The starting design was a 67-residue minibinder that lay with its first helix across the strands and loops of its target, a YokE-like PH domain-containing protein from Macrococcus. No design was made or assayed; all structures and binding outcomes were computed.

Target sequence: MNKFRQITASELFPTEQLGPEIYGTVHFQVGETSEFSGAYITTNERLFMNVDMGEKVYERVVGYNEMNDASLTDDGVLLDFHMGGIPMTNITKGDAEEFVDFVNHQIEKVKERQNKV

Starting sequence: SYKLTLSQRLFSINMLLDQFIQDMREAEEEGKSEEEKEKVRKEFKKLLKINIKSTIKYIKEEIKKNQ

On that helix, Phe11 sat among the target's Met49, Phe81, Met83 and Ile86, while Met15 met target Phe28 and Tyr58. Farther along, Asp23 and Glu26 formed salt bridges with target Lys56. The binder's second helix rested against the target loop from Gln29 to Glu32.

## Candidate 1

Changing Asp18 to Tyr and Asn51 to Thr rendered the binder less potent in prediction than the starting design, which remained the running best. Tyr18 exchanged a hydrogen bond to target Tyr58 for one to the Glu59 backbone, which binder Gln22 ceased to bond. The shorter Thr51 lost the bond to the target's Gln29 backbone. Either substitution could have been responsible.

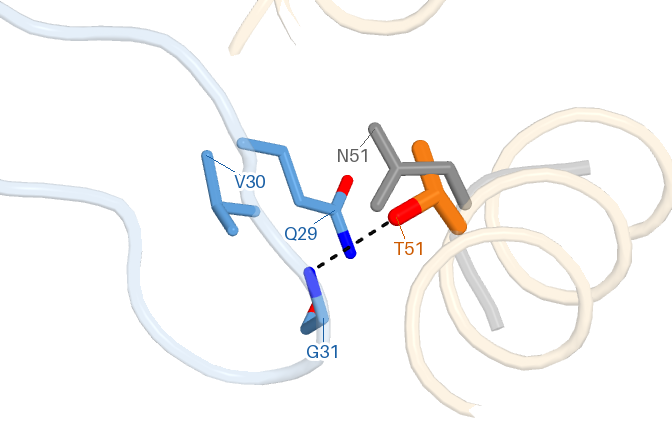
Asn51 to Thr beside target Gln29, Val30 and Gly31, with the old side chain gray, the new one orange and target residues blue. Here and below, any dashes link polar atoms that lie close in one sampled model; the discussion ignores those that don't recur across predictions.

## Candidate 2

Computationally, the binder carrying Tyr2 to Phe bound comparably to the running best, and the change was not kept. Without its hydroxyl, this loop residue still touched target His27 and Pro87 but no longer Thr89, a contact that appeared dispensable.

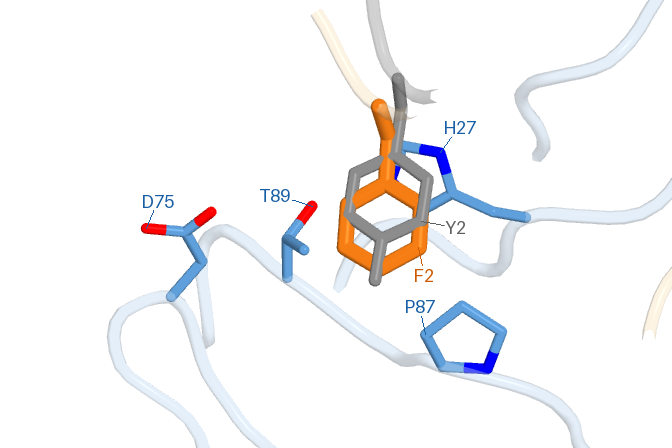
Tyr2 to Phe near target His27, Pro87 and Thr89.

## Candidate 3

What Leu10 to Ser and Asn14 to Asp did together was boost predicted binding, giving a new running best. Leu10 had only grazed target Met83, whereas serine hydrogen-bonded to its backbone. One helical turn away, Asp14 converted a hydrogen bond with target Arg60 into a salt bridge. Either polar pairing might have helped.

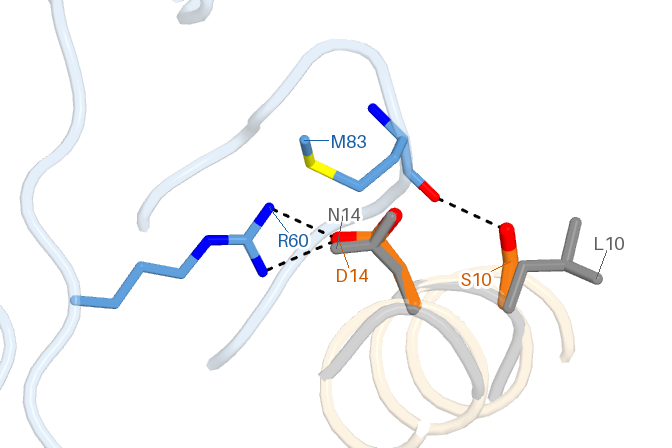
Leu10 to Ser and Asn14 to Asp with target Arg60 and Met83.

## Candidate 4

The Leu16 to Gln substitution reduced predicted affinity and was discarded. Leucine had lightly brushed target Gln29 and Val30, and glutamine made no lasting contact. So small a loss explained little, although leucine may also have supported the binder's own fold.

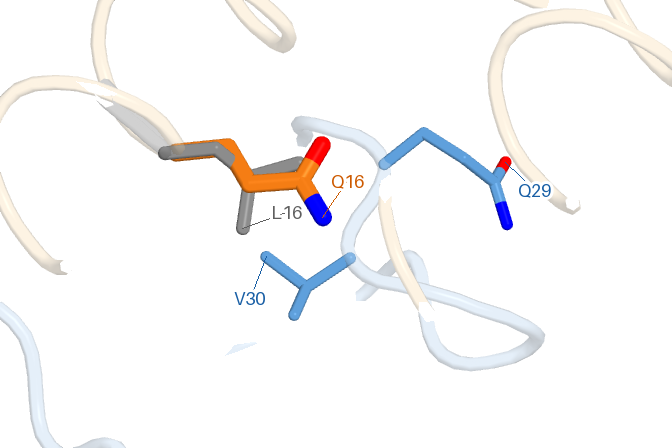
Leu16 to Gln beside target Gln29 and Val30.

## Candidate 5

Gln19 to Met was evaluated for its effect on binding, and the prediction was favorable. Glutamine had rested on target Tyr58 alone, while methionine also reached Val30 and Met53. A flexible, nonpolar chain probably suited this hydrophobic patch, and the candidate became the running best.

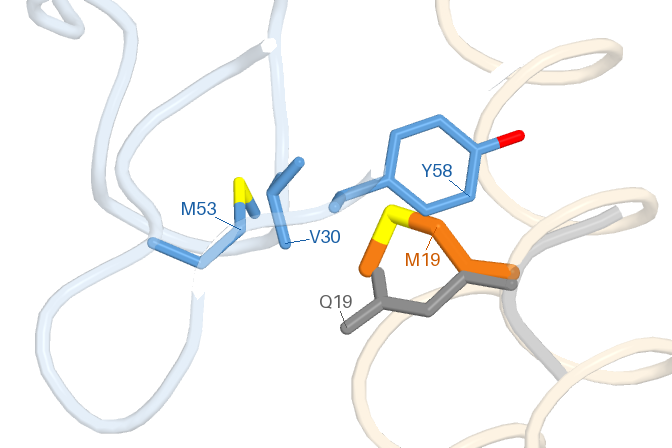
Gln19 to Met with target Val30, Met53 and Tyr58.

## Candidate 6

Gln8 to Arg was predicted to render the binder less potent and was not retained. Arginine lay against target His27, Phe28 and Pro87 but lacked glutamine's hydrogen bond to the His27 backbone, for which the added surface apparently did not compensate.

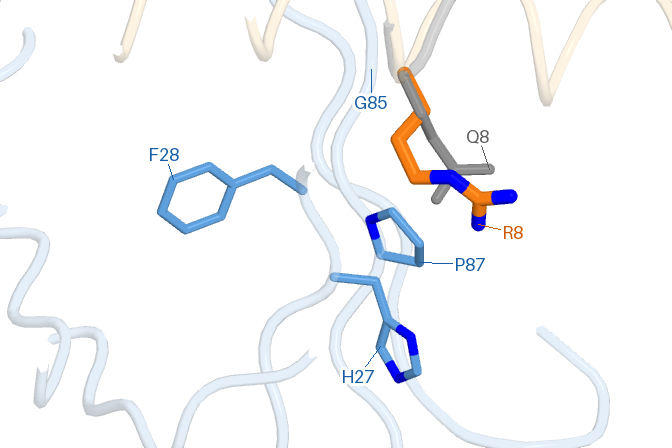
Gln8 to Arg near target His27, Phe28 and Pro87.

## Candidate 7

Computationally, the binder carrying Ser10 to Phe and Asn51 to Lys bound less well than the running best, which stood. Phenylalanine, having no hydroxyl, lost the bond to the target's Met83 backbone and scarcely touched that residue. Lysine kept the bond to the target backbone at Gln29 but not at Gly31. Both losses may have mattered.

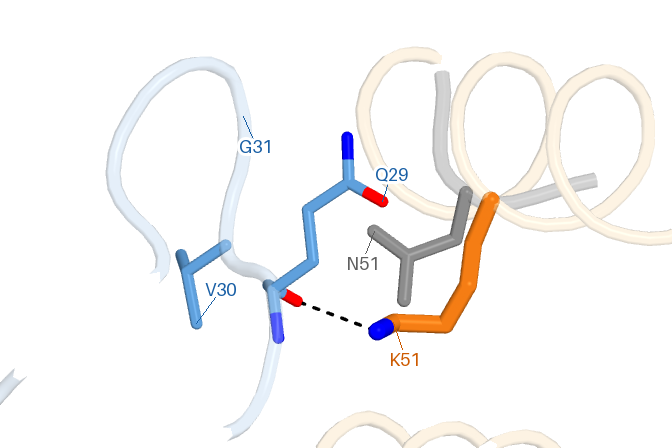
Asn51 to Lys beside target Gln29, Val30 and Gly31.

## Candidate 8

The joint effect of Met15 to Phe and Asp18 to Trp was to boost predicted binding, and both were carried forward. Phe15 retained target Phe28 and Arg60, left Tyr58, and reached Met49, Val51 and Met53. Trp18 gave up a hydrogen bond to target Tyr58 and a salt bridge to Arg60, lying instead along the strand that carries them. Broader nonpolar burial plausibly outweighed these polar losses, though neither ring could be credited alone.

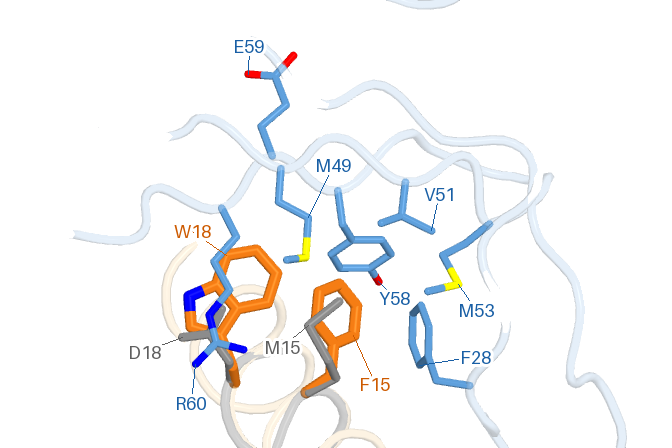
Met15 to Phe and Asp18 to Trp with target Phe28, Met49, Val51, Met53 and Tyr58 through Arg60.

## Candidate 9

The Glu26 to Asp and Leu47 to Gln substitutions were together neutral for predicted affinity and were not adopted. The shorter acid still paired with target Lys56, while position 47, on the second helix, shifted from target Val30 to Gly31. Both sites seemed to allow some latitude.

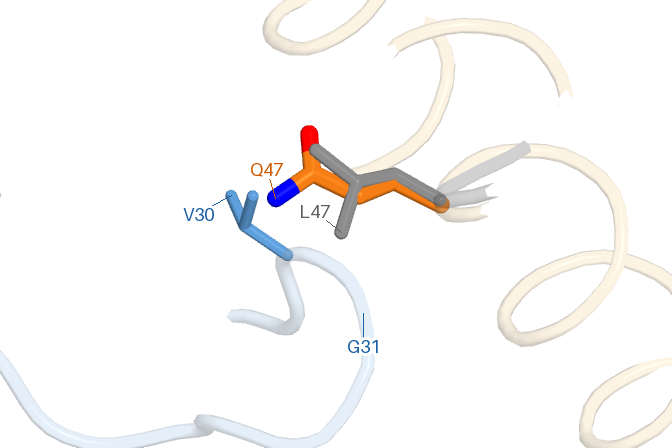
Leu47 to Gln near target Val30 and Gly31.

## Candidate 10

The reversion of Asp14 to Asn was evaluated, and its computed effect on binding was neutral, so Asp14 stayed. Asparagine still touched target Met83 and replaced the salt bridge to Arg60 with a hydrogen bond. The charge thus seemed inessential here, hinting that Ser10 had mattered more in candidate 3.

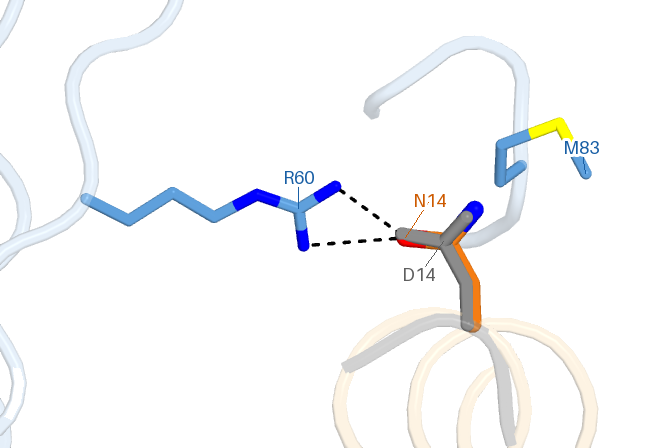
Asp14 to Asn with target Arg60 and Met83.

## Candidate 11

Trp18 to Tyr with Met19 to Phe rendered the modelled binder far less potent, and both were dropped. Tyr18 kept target Arg60 but lost Tyr58 and Glu59, while Phe19 traded target Val30 for Phe28. Binder Phe11 also lost its contact with target Met49 and its backbone bond to Met83, suggesting that the new rings had altered how the helix sat.

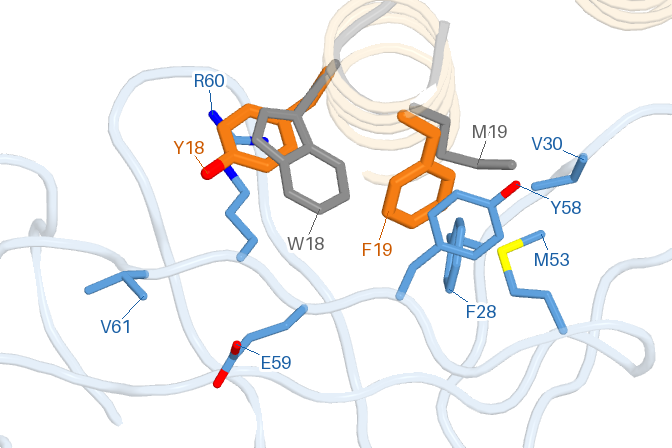
Trp18 to Tyr and Met19 to Phe near target Phe28, Val30, Met53 and Tyr58 through Val61.

## Candidate 12

Computationally, the binder carrying Ser1 to Tyr and Phe11 to Leu compared unfavorably with the running best and was set aside. Tyr1 reached target Glu32, where serine had had no stable partner. Leu11, however, lost target Phe28, Met49 and Met83, including the backbone bond to the last. Incomplete filling of this hydrophobic site was the likelier cause, although it was not isolated.

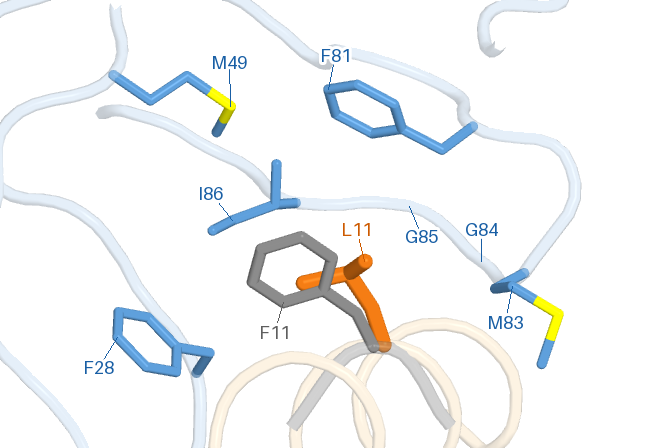
Phe11 to Leu among target Phe28, Met49, Phe81, Met83 and Ile86.

## Candidate 13

What Ser12 to Thr did was sharply reduce predicted binding, so serine was retained. Threonine still touched target Phe28 and Gln29 but lost the hydrogen bond to the Gln29 backbone, and binder Gln8 lost its bond to target His27. The added methyl group probably did not fit where the helix approached the target so closely.

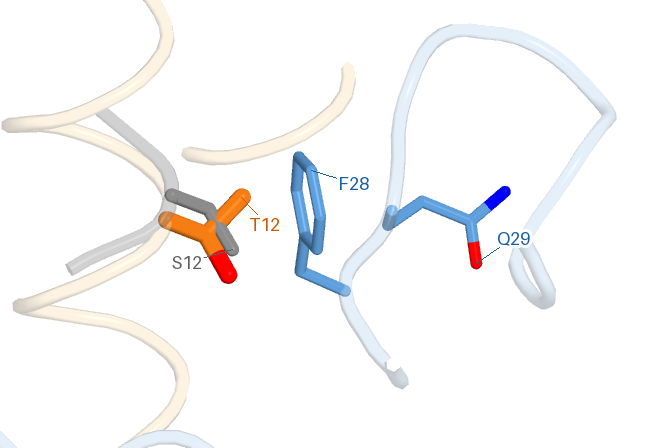
Ser12 to Thr beside target Phe28 and Gln29.

## Candidate 14

The Phe15 to Val substitution lowered predicted affinity and was rejected. Valine reached only target Phe28, giving up Met49, Val51, Met53 and Arg60. As a lone change, it supported the inference that this site needed a large side chain to span the hydrophobic surface.

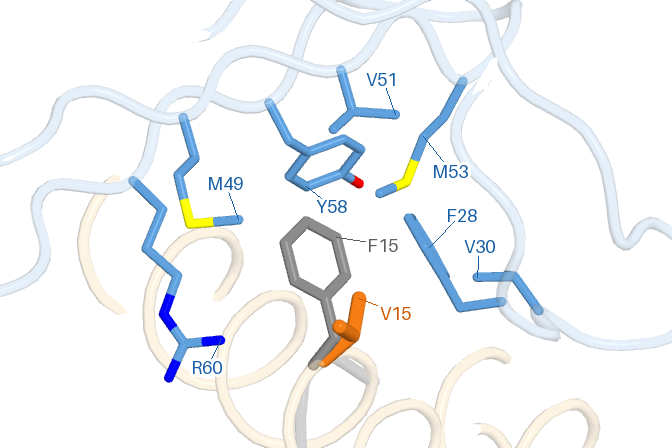
Phe15 to Val with target Phe28, Met49, Val51, Met53 and Arg60.

## Candidate 15

Phe15 to Ile and Asp23 to Arg were evaluated together, and the prediction was strongly unfavorable, leaving the running best unchanged. Isoleucine, like valine, touched only target Phe28. Arg23 lost aspartate's salt bridge to target Lys56 and hydrogen bond to Tyr58. Placing a positive charge near that lysine may have compounded the poorer filling at position 15.

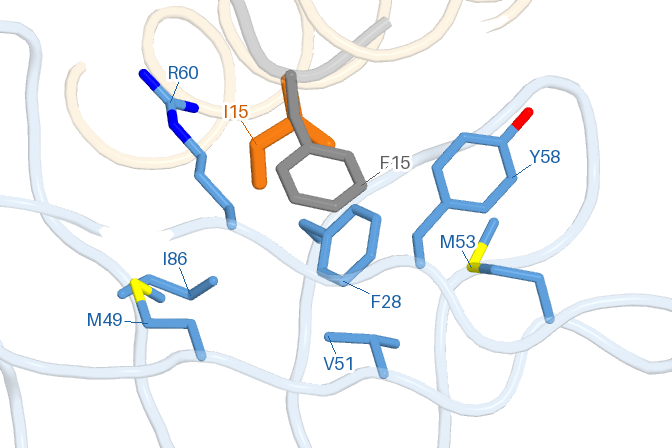
Phe15 to Ile near target Phe28, Met49, Val51, Met53 and Arg60.

## Candidate 16

Glu26 to Pro with Ile50 to Val rendered the binder less potent in prediction, and neither was kept. Valine preserved the contacts with target Gly31 and Glu32. Proline removed the salt bridge to target Lys56 and tends to disrupt helices, making it the more probable cause.

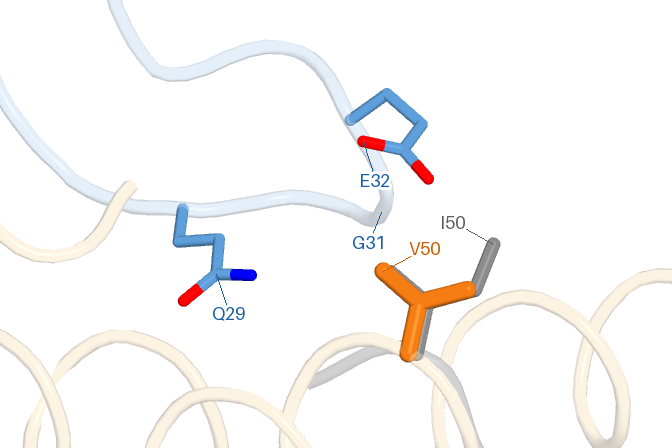
Ile50 to Val beside target Gln29, Gly31 and Glu32.

## The final design and the target's preferences

Candidate 8 was the best overall, with a confidently modelled interface and far better predicted binding than the starting design. It carried Leu10 to Ser, Asn14 to Asp, Met15 to Phe, Asp18 to Trp and Gln19 to Met, all on the first helix.

Final sequence: SYKLTLSQRSFSIDFLLWMFIQDMREAEEEGKSEEEKEKVRKEFKKLLKINIKSTIKYIKEEIKKNQ

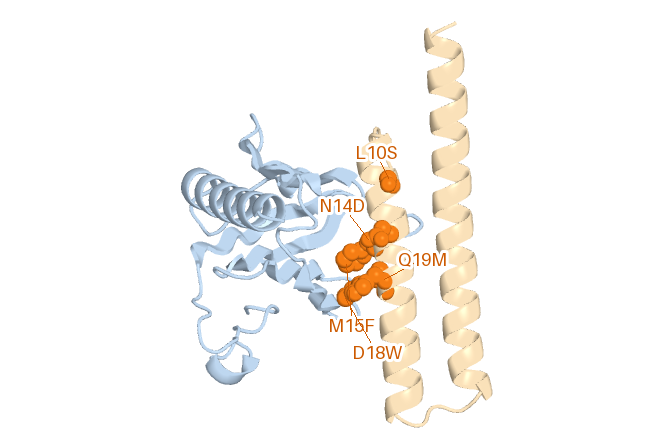
The final complex, with the target pale blue, the binder pale orange and side chains that differ from the start as orange spheres.

The predictions favored a large hydrophobic face on the binder's first helix. Phenylalanines at 11 and 15 covered the surface around target Phe28 and Met49, tryptophan at 18 lay along target Tyr58 to Arg60, and methionine at 19 reached target Val30 and Met53. Around this core, they favored polar side chains that bonded to the target backbone, namely the binder's Gln8, Ser10, Ser12 and Asn51, together with acids at 23 and 26 facing target Lys56. Binder positions 2, 14, 26 and 47 tolerated some variation.

The predictions argued against threonine at binder position 12, valine at 15, arginine at 8 and glutamine at 16. With less certainty, because these came in pairs, they also disfavored phenylalanine at 10 or 19, leucine at 11, isoleucine at 15, tyrosine at 18, arginine at 23, proline at 26, and threonine or lysine at 51.